# Minibinder mutations against a HEAT repeat protein

The target was a HEAT repeat domain-containing protein from the FCB group.

Target sequence: MTTSTGRSRRVRTLLARFRIPLVLLTLFACQDRSFTADLSSSDTAARIRAIEFLGTQRDRAAITDFLEALQDSVVEVQAKAAWALGMVQAKEAVVPIVAMLSHEEARVRQSASLALLQIEEPEAIEPLKAAILVEQDDWVRQDMEEAIEHLKQFEGESDVGEASFR

Starting binder sequence: DRRELERELRKLERRRENAEETYEWFQFALYLFVQNNGGDAEDDPEYNRIMRIIERYGRKYREASREIRRVERRL

All structures and binding effects described here were predicted by a model, and none was measured in an experiment.

## Y to K at position 31

In the starting design, the first parent, binder Y31 rested against target L15 and L25. With lysine there, predicted binding was essentially unchanged. K31 found no lasting partner, the binder shifted, and binder F28 and V34 lost contact with target F28 and V11, respectively. The contacts did not explain why these losses were tolerated. Y31 was kept.

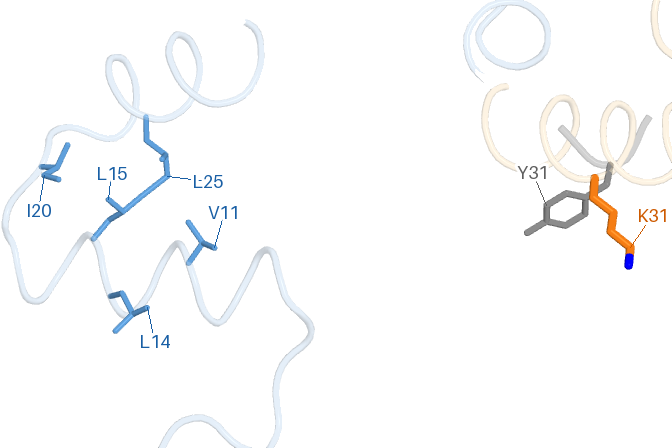
Y to K at position 31, with the old side chain in gray, the new one in orange, and target residues including L15 and L25 in blue. The close-ups each come from a single predicted structure, whose polar contacts are dashed; only those that persist from model to model count as bonds in the text.

## Q to N at position 35

Binder Q35 had no consistent contact with the target. Shortening it to asparagine left predicted affinity about level. N35 was likewise unengaged, which probably explained the tolerance. Elsewhere, binder F28 reached target I20, while binder R56 lost its salt bridge to target D143. The parent stayed.

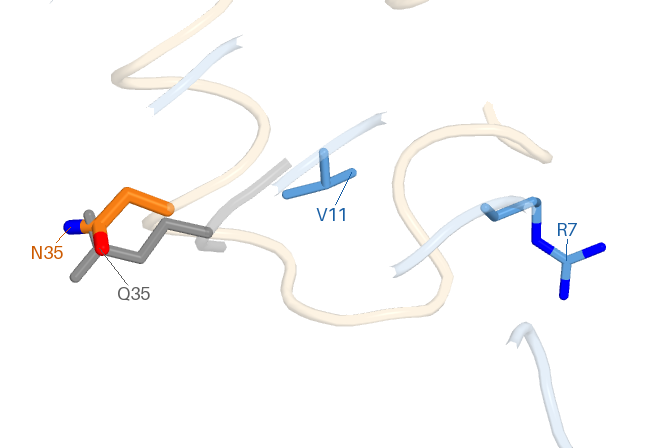
Q to N at position 35, shown with target R7 and V11.

## L to I at position 32

Binder L32, on the first helix, lay against target T56. The isoleucine variant was more likely to bind, by the model. I32 touched target F28 as well as T56, binder F28 met target I20, and binder N36 hydrogen-bonded to target Q57. Branching closer to the backbone may have fitted this largely nonpolar patch better. This variant became the parent.

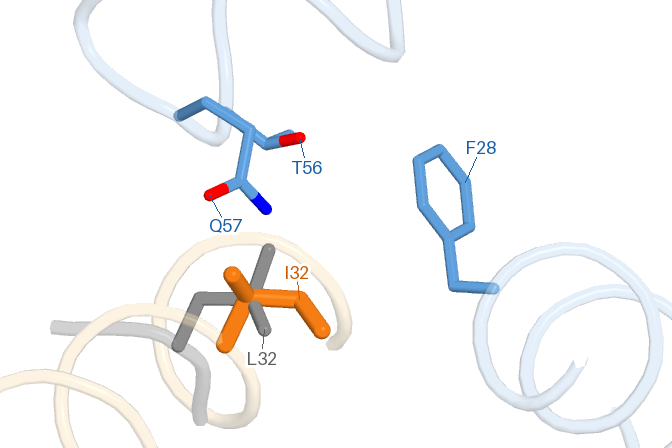
L to I at position 32, beside target F28, T56 and Q57.

## F to Y at position 26 and K to P at position 60

Binder F26 sat against target W83, M87 and L114, while binder K60 touched target W139 and formed a salt bridge with D143. Together, the mutations sharply reduced predicted binding. The model could not place the binder reliably. Proline may have disrupted the second helix, but this variant alone could not separate the two effects. Neither mutation was kept.

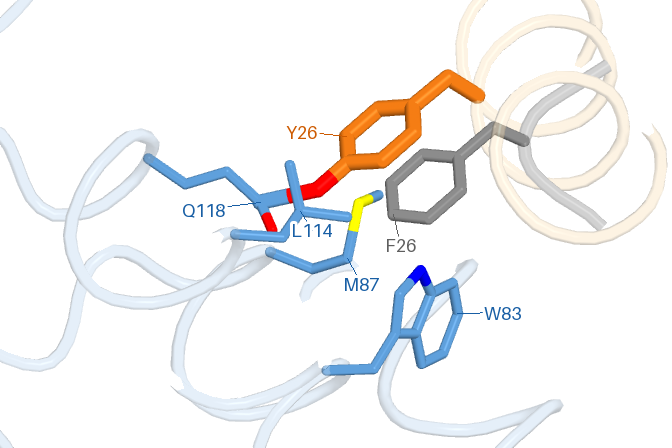
F to Y at position 26, with target W83, M87, L114 and Q118.

## F to H at position 26

Histidine replaced the binder phenylalanine that contacted target W83, M87 and L114. Predicted affinity was much lower. Of those partners H26 retained only M87, adding a hydrogen bond to target Q118, and salt bridges to target R107 and E120 disappeared elsewhere. A smaller, polar ring probably covered this hydrophobic surface poorly, and the variant was dropped.

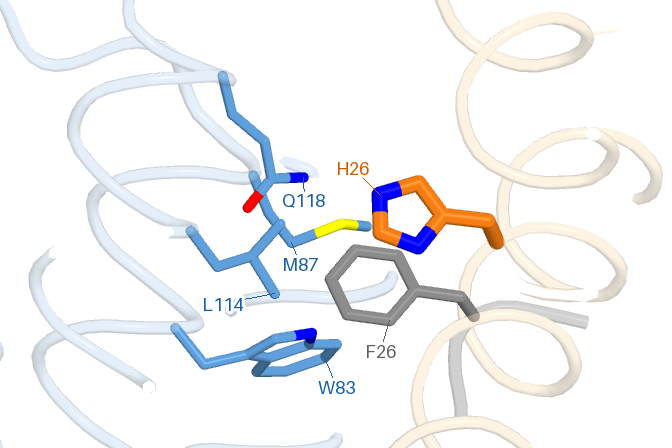
F to H at position 26, among target W83, M87, L114 and Q118.

## R to A at position 52

Binder R52, on the second helix, only grazed target H150. Trimming it to alanine made no appreciable difference to predicted binding. A52 had no regular partner, and a few contacts changed elsewhere. The arginine apparently contributed little, and the parent was retained.

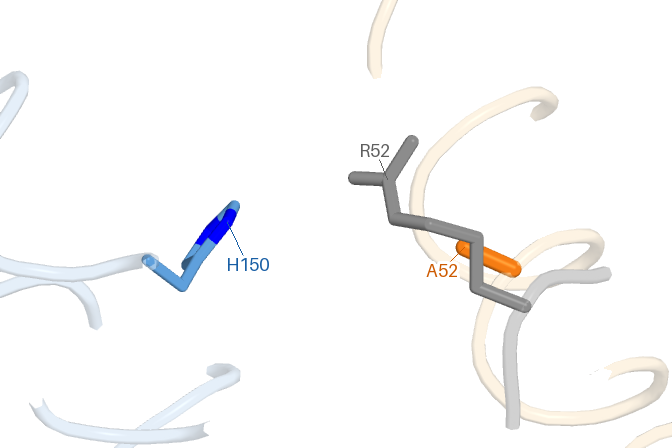
R to A at position 52, near target H150.

## F to K at position 26

This mutation put a flexible, charged side chain where binder F26 met target W83, M87 and L114. By the model, the variant was far less likely to bind. No reliable bound arrangement emerged, plausibly because lysine both removed the aromatic packing and brought a charge to a nonpolar patch. F26 stayed.

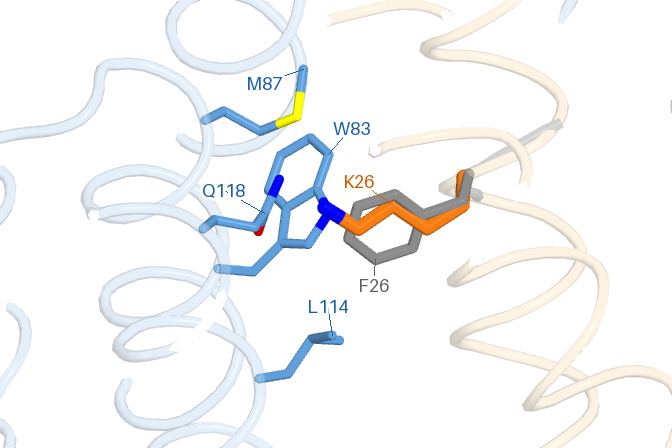
F to K at position 26, overlaid on the parent's pose, with target W83, M87, L114 and Q118.

## F to I at position 28

Binder F28 spanned target I20, L24, L25 and F28. Isoleucine reduced predicted binding. I28 reached only target I20, and the binder moved, separating its E21 from target R107 and its F26 from target L114. Hydrophobicity alone seemed insufficient without the reach of an aromatic ring. The mutation was discarded.

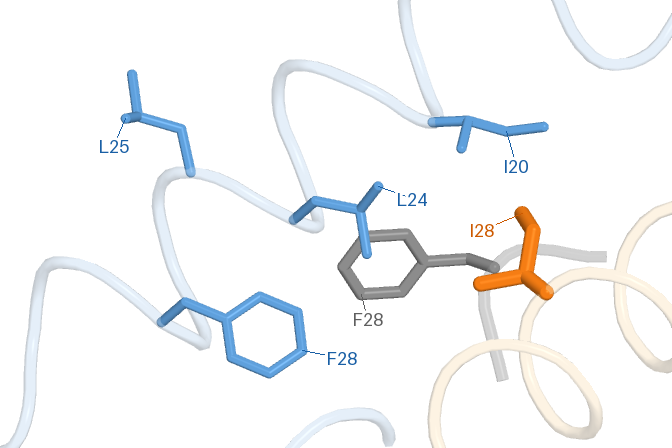
F to I at position 28, with target I20, L24, L25 and F28.

## F to Y at position 26

Here the sole change was a hydroxyl on binder F26, the ring facing target W83, M87 and L114. Predicted affinity was lower. Y26 kept those partners and hydrogen-bonded to target Q118, but binder I32, N36 and R49 lost contacts with target T56, Q57 and E120, respectively. Accommodating the hydroxyl may have disturbed the wider interface. The drop was smaller than when P60 was also present, suggesting that proline had added harm of its own. The parent stood.

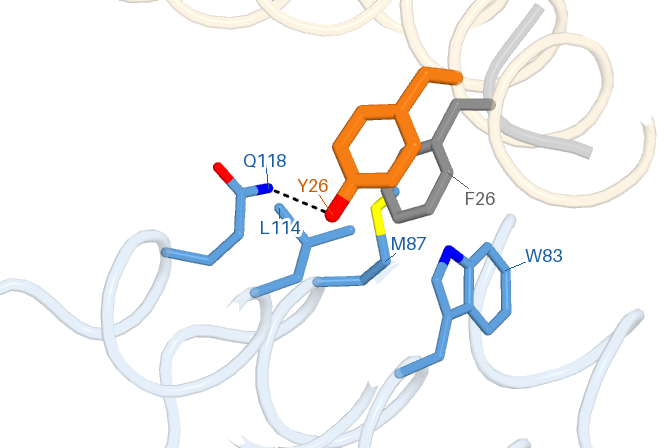
F to Y at position 26, next to target W83, M87, L114 and Q118.

## R to H at position 15 and R to Y at position 56

Binder R15 formed a salt bridge with target D137 and leaned on W139, while binder R56 paired with target E146. Predicted binding improved greatly with the two mutations. H15 hydrogen-bonded to target D137 and still touched W139. Y56 lay against target D143 and E146, with hydrogen bonds to D143 and the Q142 backbone. Binder L12, Q35 and I53 also gained packing contacts.

The tyrosine's combination of ring packing and hydrogen bonding may have suited this polar surface, although neither mutation was tested alone. Both were carried into the new parent.

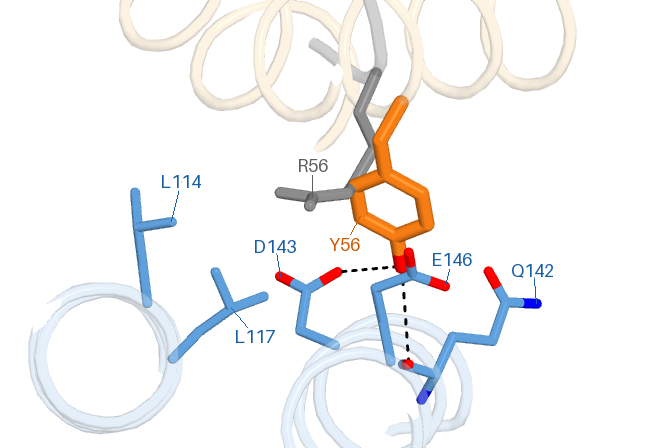
R to Y at position 56, with target residues including Q142, D143 and E146.

## H to Y at position 15

Binder H15 contacted target D137 and W139. With tyrosine instead, the design was about as likely to bind, by the model. Y15 touched target Q110 and W139 and hydrogen-bonded to D143 in place of D137, while binder Y56 lost its bond to the target backbone. Gains and losses may have cancelled. H15 remained.

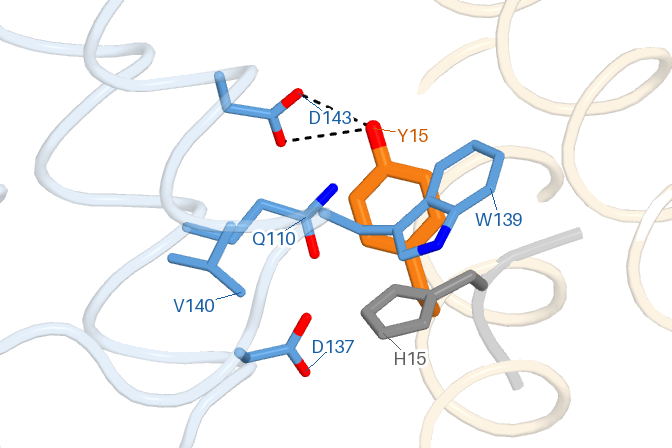
H to Y at position 15, with target residues including Q110, D137, W139 and D143.

## F to W at position 28

In this parent, binder F28 touched target L24, F28 and T56. Predicted affinity held steady with tryptophan. W28 exchanged target L24 for L25 and kept the other partners. Set beside the isoleucine result, this suggested that the patch accepted either large aromatic side chain. The parent kept phenylalanine.

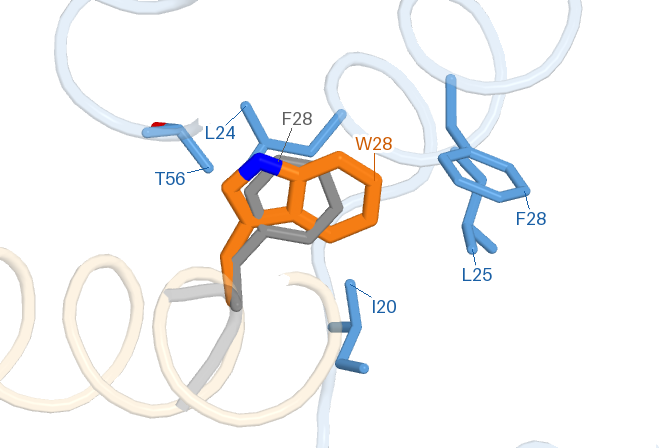
F to W at position 28, among target I20, L24, L25, F28 and T56.

## N to F at position 18

Binder N18, on the first helix, hydrogen-bonded to target Q110. Predicted affinity was higher with phenylalanine. The new ring gave up that bond and settled against target R107 and Q110. Long polar side chains also offer surfaces for packing, which the ring probably used better than asparagine could. This variant became the parent.

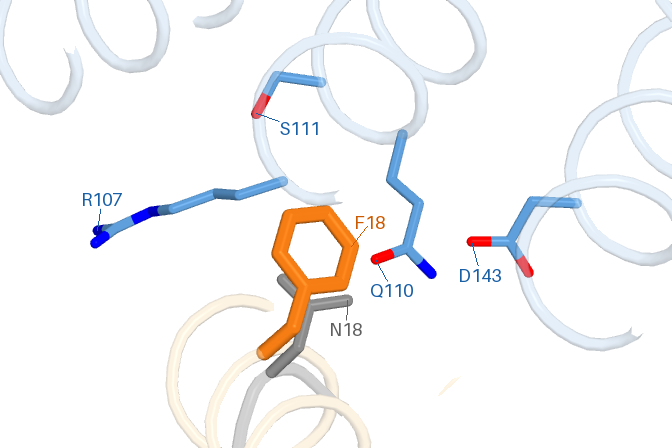
N to F at position 18, with target R107, Q110, S111 and D143.

## E to L at position 63

Binder E63, on the second helix, bordered target W139. Leucine left predicted binding effectively unchanged. L63 touched the same tryptophan, so the charge at this position appeared to matter little. The mutation was not adopted.

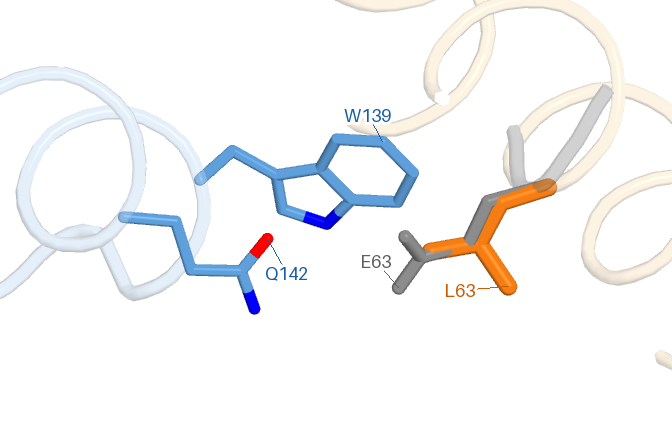
E to L at position 63, beside target W139 and Q142.

## F to N at position 18 and V to I at position 34

Binder F18 lay on target R107 and Q110, and binder V34 on target L14. The model rated the double variant less likely to bind. N18 only brushed target Q110, and I34 contacted target V11 instead of L14. Undoing the earlier gain at position 18 was the likely cause, though I34 was never tested separately. The parent was kept.

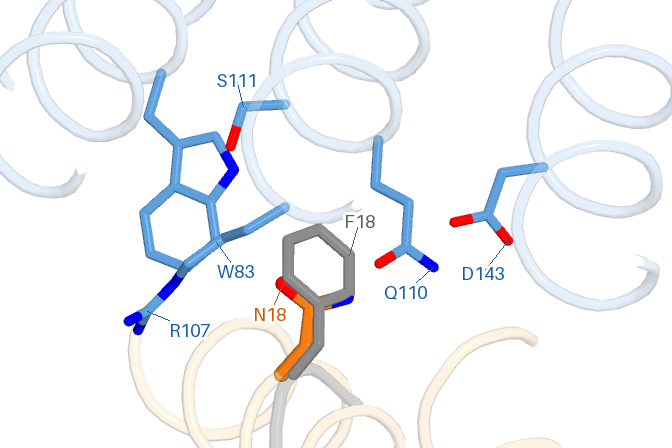
F to N at position 18, with target residues including W83, R107 and Q110.

## E to D at position 46

Binder E46 formed a salt bridge with target R58. Predicted affinity was about the same with the shorter aspartate. D46 preserved the pairing, probably because the flexible arginine could reach either acid. E46 stayed.

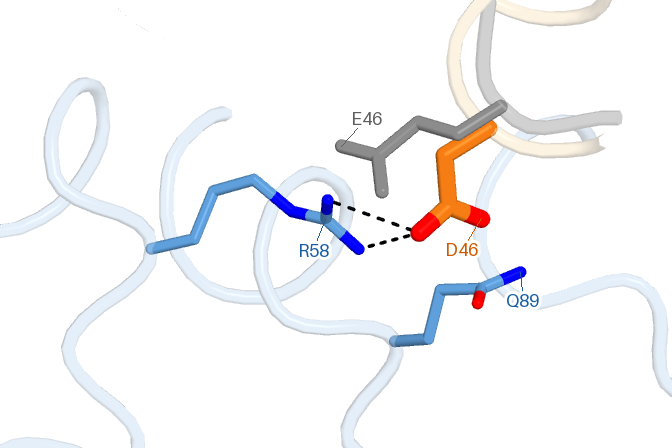
E to D at position 46, near target R58 and Q89.

## The resulting design

The best design carried L to I at position 32, R to H at position 15, R to Y at position 56 and N to F at position 18. Its predicted binding was greatly improved over the start.

Final binder sequence: DRRELERELRKLERHREFAEETYEWFQFALYIFVQNNGGDAEDDPEYNRIMRIIEYYGRKYREASREIRRVERRL

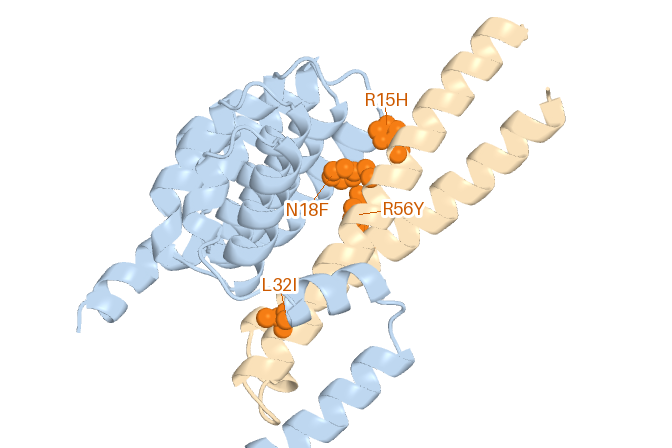
The final complex, with the target in pale blue, the binder in pale orange and the mutated side chains as orange spheres.

## What the predictions favored

The predictions favored a hydrophobic face on the binder's first helix: phenylalanine at 26 against target W83, M87 and L114, a large aromatic at 28 against target F28 and its neighbors, isoleucine at 32 by target T56, and phenylalanine at 18 across target R107 and Q110. Near target D137, W139 and D143, they preferred a pair of hydrogen-bonding rings at binder positions 15 and 56 to a pair of arginines, despite the acidic surroundings.

Either acid served at binder position 46, and positions 31, 35, 52 and 63 tolerated the one substitution tried at each. The predictions argued against polar or charged groups at 26, a smaller aliphatic residue at 28 and, less directly, proline within the helix at 60.